# Edits to a nanobody against a Bremerella carboxypeptidase regulatory-like domain-containing protein

Target sequence: MLNRPVESCLGLTKSAGTLLLLMSLVAAAGCGNENESIVRGKVTYQGKNLTGGTILFNPIDETQPSAHAAIHSDGSYEIKAIAGENKVIINWYSEVDPTLEPGDPGYTIPKPLIPSKYSNIDTTPLVRTVEKQETVIDFALD

Starting nanobody (VHH) sequence: DVQLQESGGGLVQAGGSLRLSCAASGSILDFFLVGWWRQAPGKEREFVARIDVNLKTYLADSVKGRFTISIDSAENTLALQMNRLKPEDTAVYYCFAFRDSDYWGQGTQVTVSS

Here is the predicted structure of the unmutated complex.
Amino acid sequence: MLNRPVESCLGLTKSAGTLLLLMSLVAAAGCGNENESIVRGKVTYQGKNLTGGTILFNPIDETQPSAHAAIHSDGSYEIKAIAGENKVIINWYSEVDPTLEPGDPGYTIPKPLIPSKYSNIDTTPLVRTVEKQETVIDFALD
Amino acid sequence: DVQLQESGGGLVQAGGSLRLSCAASGSILDFFLVGWWRQAPGKEREFVARIDVNLKTYLADSVKGRFTISIDSAENTLALQMNRLKPEDTAVYYCFAFRDSDYWGQGTQVTVSS
């Protein structure tokens, strides 16, 4: 167990990108939850990539923390989630003019762009097992 | 009924850092906007930073590059990391959230000494 260095948590800075190939030997166990695993994937709705929104992984094991991440404009996401079975929630809302505040003329309430069942922990049909090693998990919503 | 409670304010020397937290009585991820505003004595309240429901962030020009706003879903808190603080950052900082109405915290004092 190495990875003592506080910098091992910081070794993912911009200047460390090139060094990542040279420093791939540095383990990061001391910087996070030992059960964490990196999950990457794409989210689509009715065959089209989401262009924003959020994804949350909620472990079935109630002693472990949930994790969340933004979904990028190409529909991709990356998240550090707890290995094991997770319920997954996905939110995607219409964008609001960022120069307006609630109460301003022209401000509109964000509207859901996907069925609400995906956005509620009690109704989500999305359950996935997160493996200990880095994995790819895609979501195709209808 | 939504309640917001700020913490983490205090006195710091110029160039220093502080981290503010805001705890919410409901899920912090359920708001359409969450953010920070501040008010210095004798001045109007001004926008500092916010996160929208899609997790996009917006910062005032005066704090870009120095402040970072984030949500900790495990702790259900909104955070403001303030680095390279300047005396002009001295203010009461308010947590703000919007869903069906505006919700404001009571504020936390940040004082930056030269």

The site on this Bremerella protein combines a strand surface (T54, L56, A67–A70 and N91) with neighboring loops, chiefly W92–P110. Numbering is sequential along each chain and follows no antibody scheme. All structures and binding outcomes here are computed, and none is measured. Edits always refer to the binder, and each variant is made from and compared with the current lead, the best design up to that point.

## 1. L33D

Binder L33, in CDR1, rests against target P102. Relative to the starting design, L33D sharply lowers predicted affinity, and the edit is dropped.

The variant has no reliable bound structure. Aspartate plausibly suits this spot poorly because it trades a nonpolar contact for a short, negatively charged side chain near the target's acidic E101.

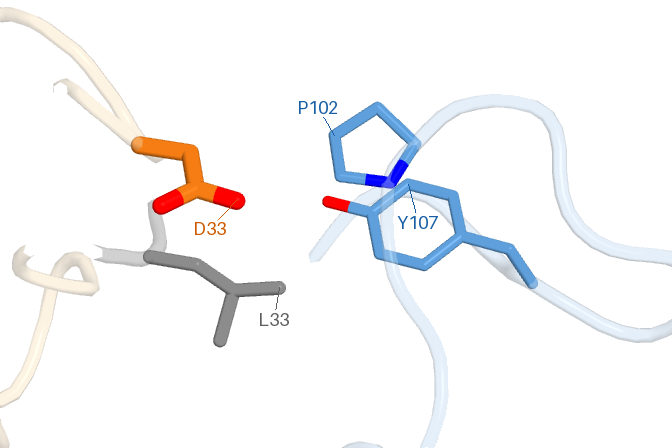
L33D beside target P102 and Y107, with the old side chain in gray, the new one in orange and target residues in blue. These views use one predicted model apiece and draw its polar contacts as dashes; some don't hold up in repeat predictions, and the text doesn't count them.

## 2. R50S/N54I

In CDR2, binder R50 hydrogen-bonds to the backbone of target P98. Binder N54 lies against target G53 and Y93 and hydrogen-bonds to the Y93 backbone. The prediction flags a large affinity loss for R50S/N54I, and the starting design remains the lead.

No dependable placement emerges. Isoleucine lacks a side-chain hydrogen-bonding group and serine has little reach, but the two effects cannot be separated.

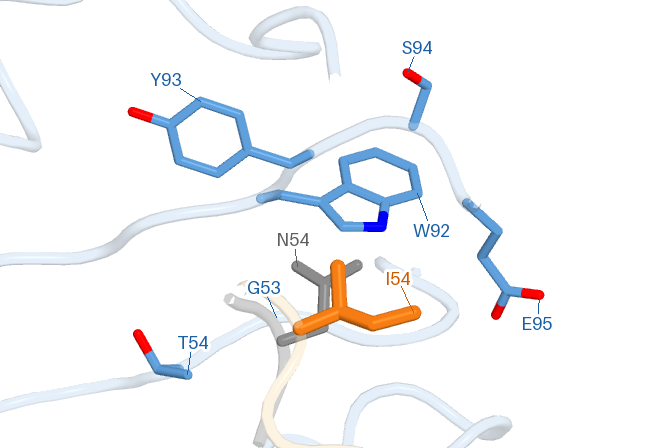
N54I, laid onto the earlier design's pose, near target G53, T54 and W92–E95.

## 3. F31M

Binder F31, in CDR1, has no persistent contact with the target. Applied to the starting design, F31M is predicted to favor binding, and the variant becomes the current lead.

M31 makes no lasting contact either, so the contacts do not explain the gain. An indirect effect on the shape of CDR1 is possible.

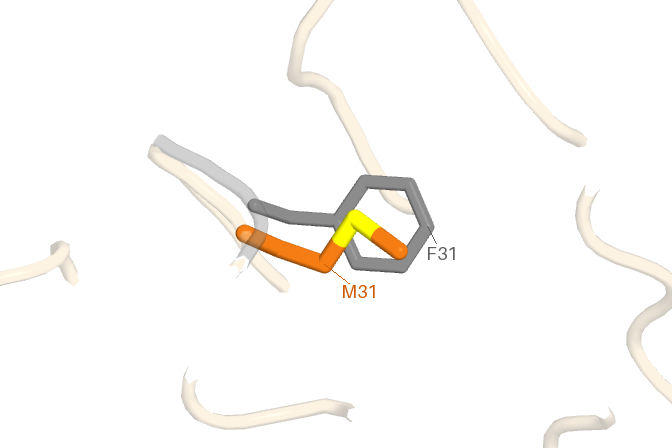
F31M, with no target residue close enough to be drawn.

## 4. R50F

In the current lead, binder R50 bonds to the target P98 backbone and forms a salt bridge with target E101. The modelled effect of R50F is to reduce binding greatly, and it is not kept.

The complex is not modelled with confidence. Phenylalanine can make neither polar interaction, and its rigid ring may be too bulky for the space beside the target's P98–E101 stretch.

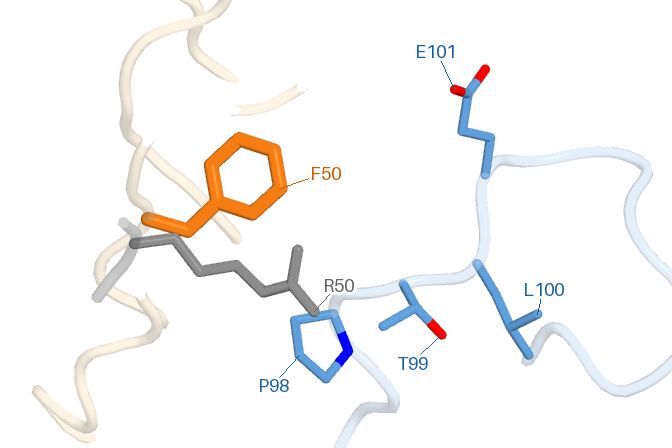
R50F beside target P98, T99, L100 and E101.

## 5. F32I/K56I

Binder F32, in CDR1, sits against target Y93, I109 and P110, while binder K56, in CDR2, forms a salt bridge with target E95. Relative to the current lead, F32I/K56I lowers predicted affinity by a wide margin and is discarded.

No trustworthy pose results. The pair removes both an aromatic ring from a hydrophobic patch and a complementary charge, and either change could be responsible.

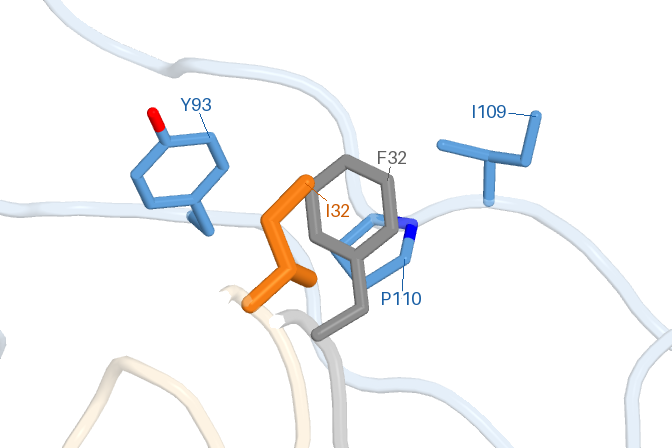
F32I beside target Y93, I109 and P110.

## 6. L55P

Binder L55, in CDR2, covers target T54, H68 and A70 on the strand surface. The model flags L55P as a severe affinity loss, so the lead is unchanged.

The binder no longer finds a well-defined position. Proline offers less reach than leucine and removes a backbone NH, so it probably covers the strands poorly and may distort the CDR2 turn.

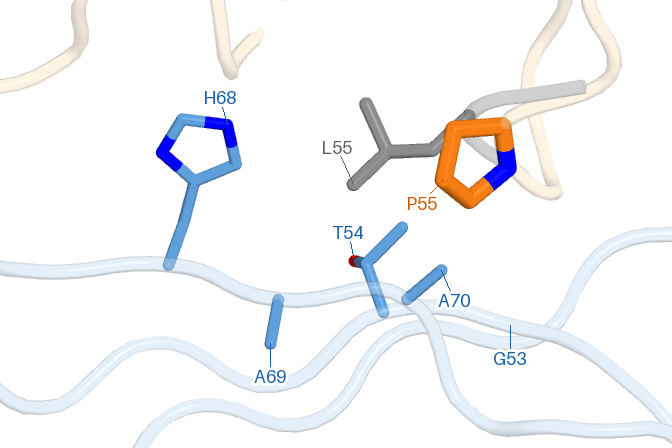
L55P, laid onto the earlier design's pose, near target T54, H68, A69 and A70.

## 7. R50W/L55P

Binder R50 engages target P98 and E101, and binder L55 lies over target T54, H68 and A70. Applied to the current lead, R50W/L55P strongly disfavors predicted binding, and neither edit is retained.

The bound structure is again uncertain. L55P suffices for such a loss, so little can be concluded about tryptophan beyond its failure to rescue the proline variant.

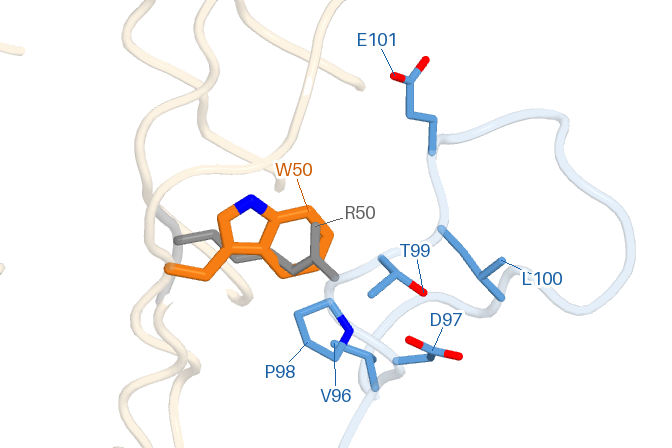
R50W beside the target loop from V96 to E101.

## 8. R50P/D52T/V53I/Y58N

All four edits lie in CDR2. Binder R50 interacts with target P98 and E101, D52 has no stable partner, V53 touches target Y93, and Y58 touches target P98. Their computed effect is to boost binding, and all four enter the current lead.

Binder P50 and T52 now meet target P98, I53 keeps the Y93 contact, and N58 lies against target T99. Elsewhere, binder F47 reaches target T99, and binder W37 and N54 gain hydrogen bonds to target E101 and E95, respectively. Binder L33 loses its hold on target P102, as does L55 on target H68.

Arginine at position 50 is evidently dispensable in this setting. Smaller side chains at 50 and 58 may let the target loop settle closer to the framework, although no single edit can be credited.

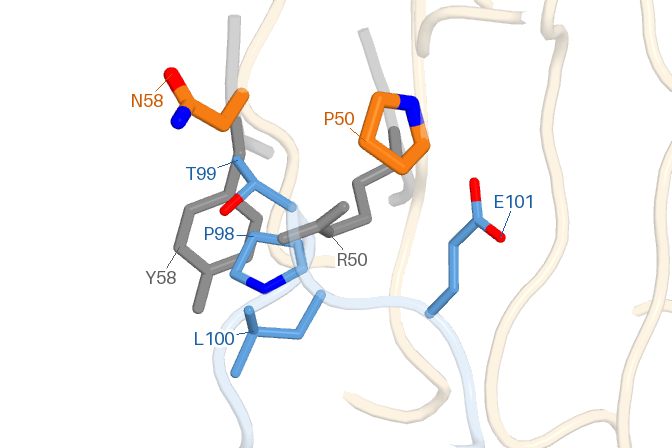
R50P and Y58N beside target P98, T99, L100 and E101.

## 9. L33P

Binder L33 now only grazes target P98, L100 and P102. Relative to the current lead, L33P markedly lowers predicted affinity and is set aside.

No convincing complex is obtained. Because leucine makes so little contact here, the likelier cause is proline's constraint on the binder backbone, directly beside F32.

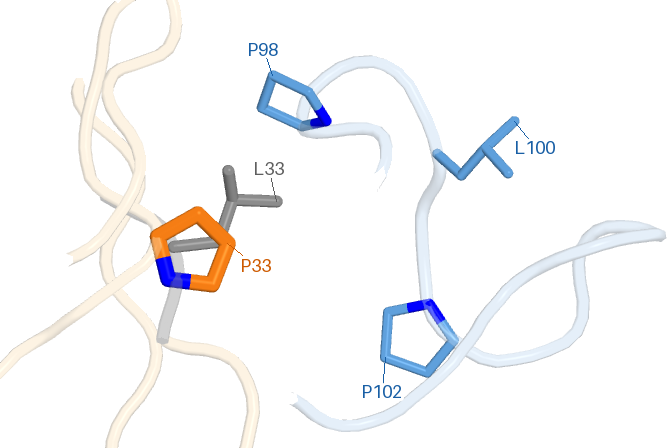
L33P beside target P98, L100 and P102.

## 10. F32I

Binder F32 still occupies the patch formed by target Y93, I109 and P110. F32I is flagged as a large predicted affinity loss, and phenylalanine stays.

The variant lacks a reliable binding mode. This edit alone could account for the result in variant 5, which leaves the effect of K56I unknown. Hydrophobicity appears insufficient here, since a branched side chain cannot reproduce the flat face that phenylalanine offers to tyrosine and proline rings.

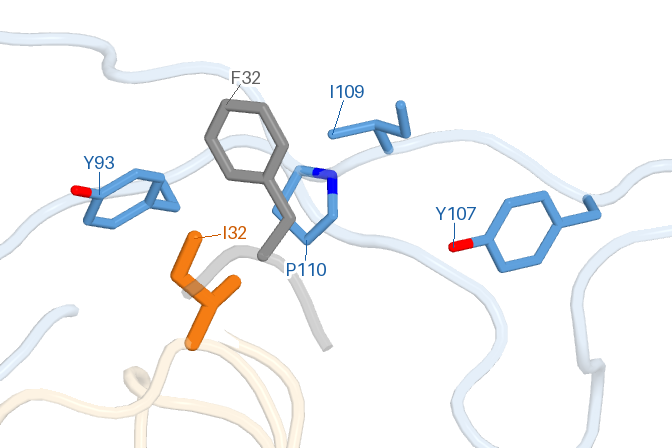
F32I beside target Y93, Y107, I109 and P110.

## 11. D30A/L33K

In CDR1, binder D30 lightly brushes target N91 and S119, and L33 remains at the margin of target P98, L100 and P102. Applied to the current lead, D30A/L33K favors binding in the model, and both edits are carried forward.

Binder A30 has no regular partner, whereas K33 lies along target P98 and hydrogen-bonds to the backbones of P98 and L100. Binder L29, P50 and I53 gain contacts with target L56, T99 and N91, respectively. Binder F96 loses target P102, and binder F98 loses target I109.

Lysine can reach backbone carbonyls and donate hydrogen bonds, which neither aspartate nor proline can do. This is a plausible source of the gain, but removing the charge of D30 may also contribute.

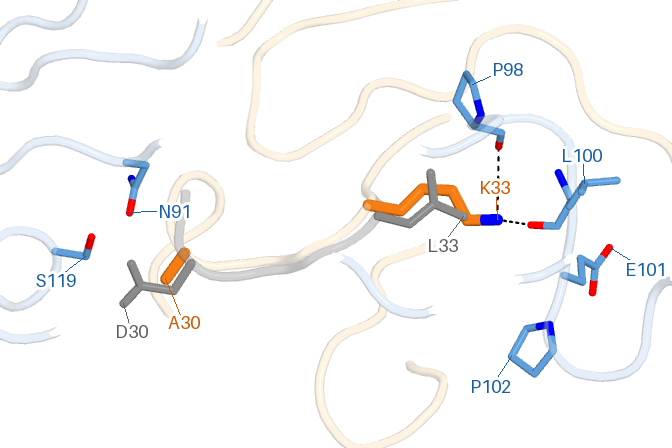
L33K and D30A with target N91, P98, L100, E101, P102 and S119.

## 12. F32W/F98I

Binder F32 contacts target Y93, I109 and P110, while binder F98, in CDR3, skims target P102 and Y107. The expected effect of F32W/F98I is to reduce binding, and the lead stands.

Binder W32 retains target I109 and P110 but not Y93, and I98 makes no consistent contact. The contacts just gained by binder L29, P50 and I53 also disappear. The larger indole may displace the binder, although the two edits are not separated here.

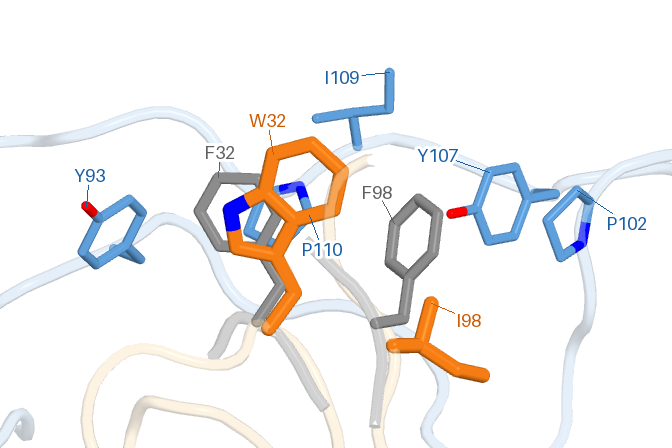
F32W and F98I with target Y93, P102, Y107, I109 and P110.

## 13. L29F

Binder L29, in CDR1, touches target L56 and H68. Relative to the current lead, L29F raises predicted affinity, and this variant takes over as lead.

Binder F29 keeps both contacts, extends to target T54, and hydrogen-bonds through its backbone to target N91. The backbone of binder I53 also gains a hydrogen bond to target T54. The broader ring probably covers the strand surface more fully and seats both CDRs for these polar contacts.

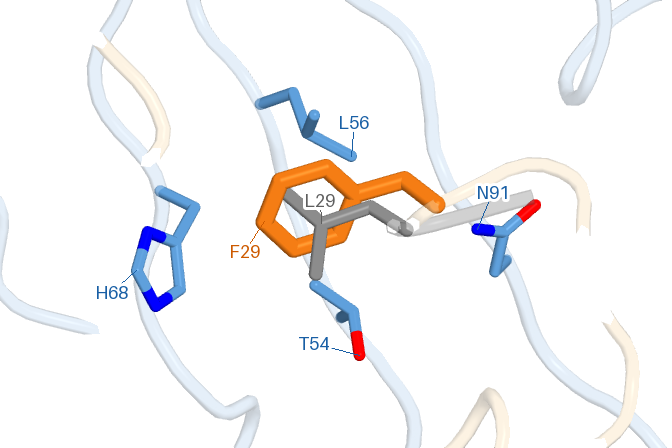
L29F beside target T54, L56, H68 and N91.

## 14. F98V

Binder F98 makes only a glancing contact with target Y107. The prediction for F98V is essentially no change in affinity, and the edit is not adopted.

Binder V98 approaches Y107 just as loosely, and binder D102 picks up a contact with target P102. The ring at position 98 seems to contribute little, which points toward F32W as the likelier liability in variant 12.

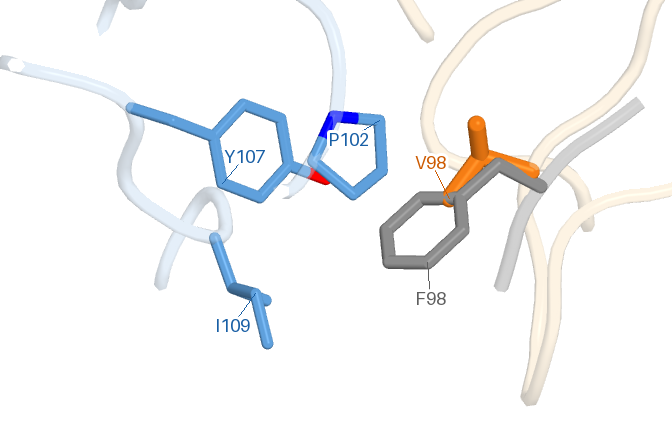
F98V near target P102, Y107 and I109.

## 15. F32G/F98S

Binder F32 rests on target Y93 and P110, and binder F98 sits at the edge of target Y107. Applied to the current lead, F32G/F98S heavily disfavors modelled binding and is rejected.

Binder G32 retains only a faint contact with target P110. Binder S98 hydrogen-bonds to target Y107, and binder D102 meets target P102. However, binder F29 loses target T54 and its bond to N91, and binder K56 leaves target E95. Given the earlier variants, removal of the F32 ring is the probable main cause, and the new hydrogen bond does not compensate.

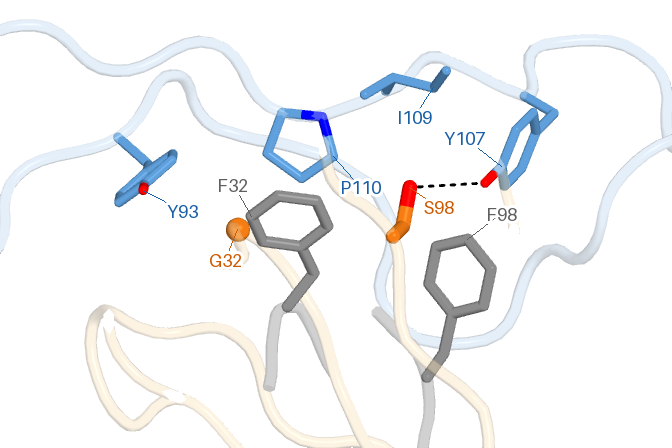
F32G and F98S with target Y93, Y107, I109 and P110.

## 16. F29L/K33L/I53P/N58H

Binder F29 engages target T54, L56, H68 and N91, and K33 bonds to the backbones of target P98 and L100. Binder I53 contacts target T54, N91 and Y93, and N58 touches target T99. Together, the edits are predicted to reduce binding substantially, and none is kept.

Binder L29 holds only target H68, and L33 merely grazes target L100 and P102. Binder P53 meets target Y93, V96 and P110 but loses the T54 hydrogen bond, while H58 shifts to target P98. Binder P50 loses target T99, and N54 its bond to target E95. New interactions, including binder T52 with target V96, F98 with target Y107, and a salt bridge from K56 to target E95, do not make up the deficit. The loss likely reflects several weakened anchors, and the individual shares are unresolved.

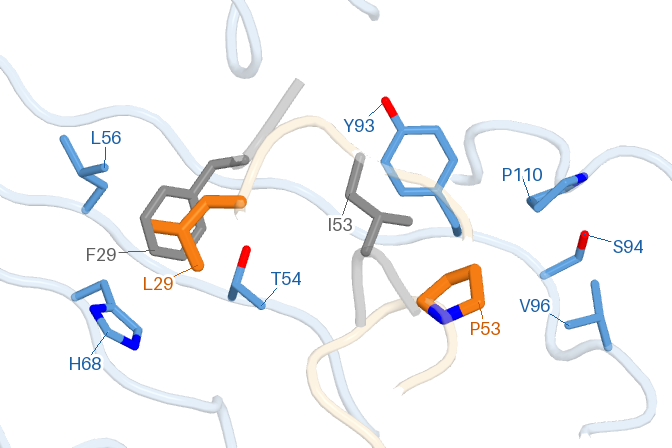
I53P and F29L with target T54, L56, H68, Y93, V96 and P110.

## Final design and target preferences

The best design is variant 13, which carries L29F/D30A/F31M/L33K/R50P/D52T/V53I/Y58N. Its predicted binding is far better than that of the starting design, and its interface is modelled with confidence.

Final sequence: DVQLQESGGGLVQAGGSLRLSCAASGSIFAMFKVGWWRQAPGKEREFVAPITINLKTNLADSVKGRFTISIDSAENTLALQMNRLKPEDTAVYYCFAFRDSDYWGQGTQVTVSS

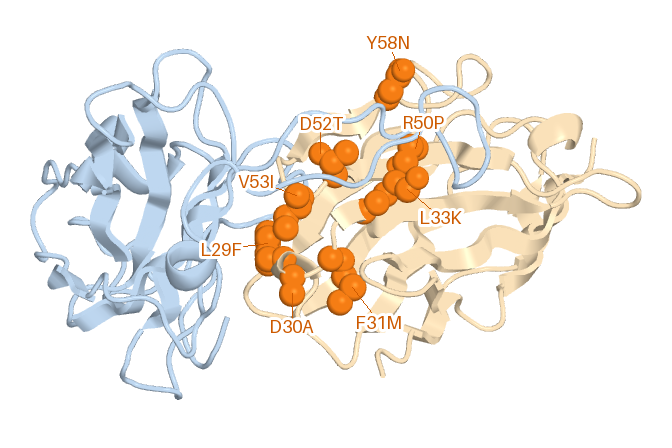
The final complex, with the target in pale blue, the binder in pale orange and side chains that differ from the start as orange spheres.

The predictions favor an interface carried by CDR1, CDR2 and nearby framework residues, with little reliance on CDR3 position 98. On the target strands, they favor phenylalanine at binder position 29, over T54, L56 and H68, and leucine at 55, over T54 and A70. Binder I71, S73 and A74 extend this contact along target P65–H68, although none is varied here. Target Y93 and P110 are best served by phenylalanine at binder position 32, with I53 and the hydrogen-bonding N54 also engaging Y93.

Along the target's P98–E101 loop, the favored arrangement is a long hydrogen-bond donor, lysine, at binder position 33 and compact residues at 50, 52 and 58, bordered by framework W37 and F47. Support for these choices comes from combined edits.

The predictions argue against aspartate or proline at binder position 33, proline at 55, phenylalanine at 50 and isoleucine at 32. Tryptophan and glycine at 32 also fare poorly, though each appears only alongside a second edit.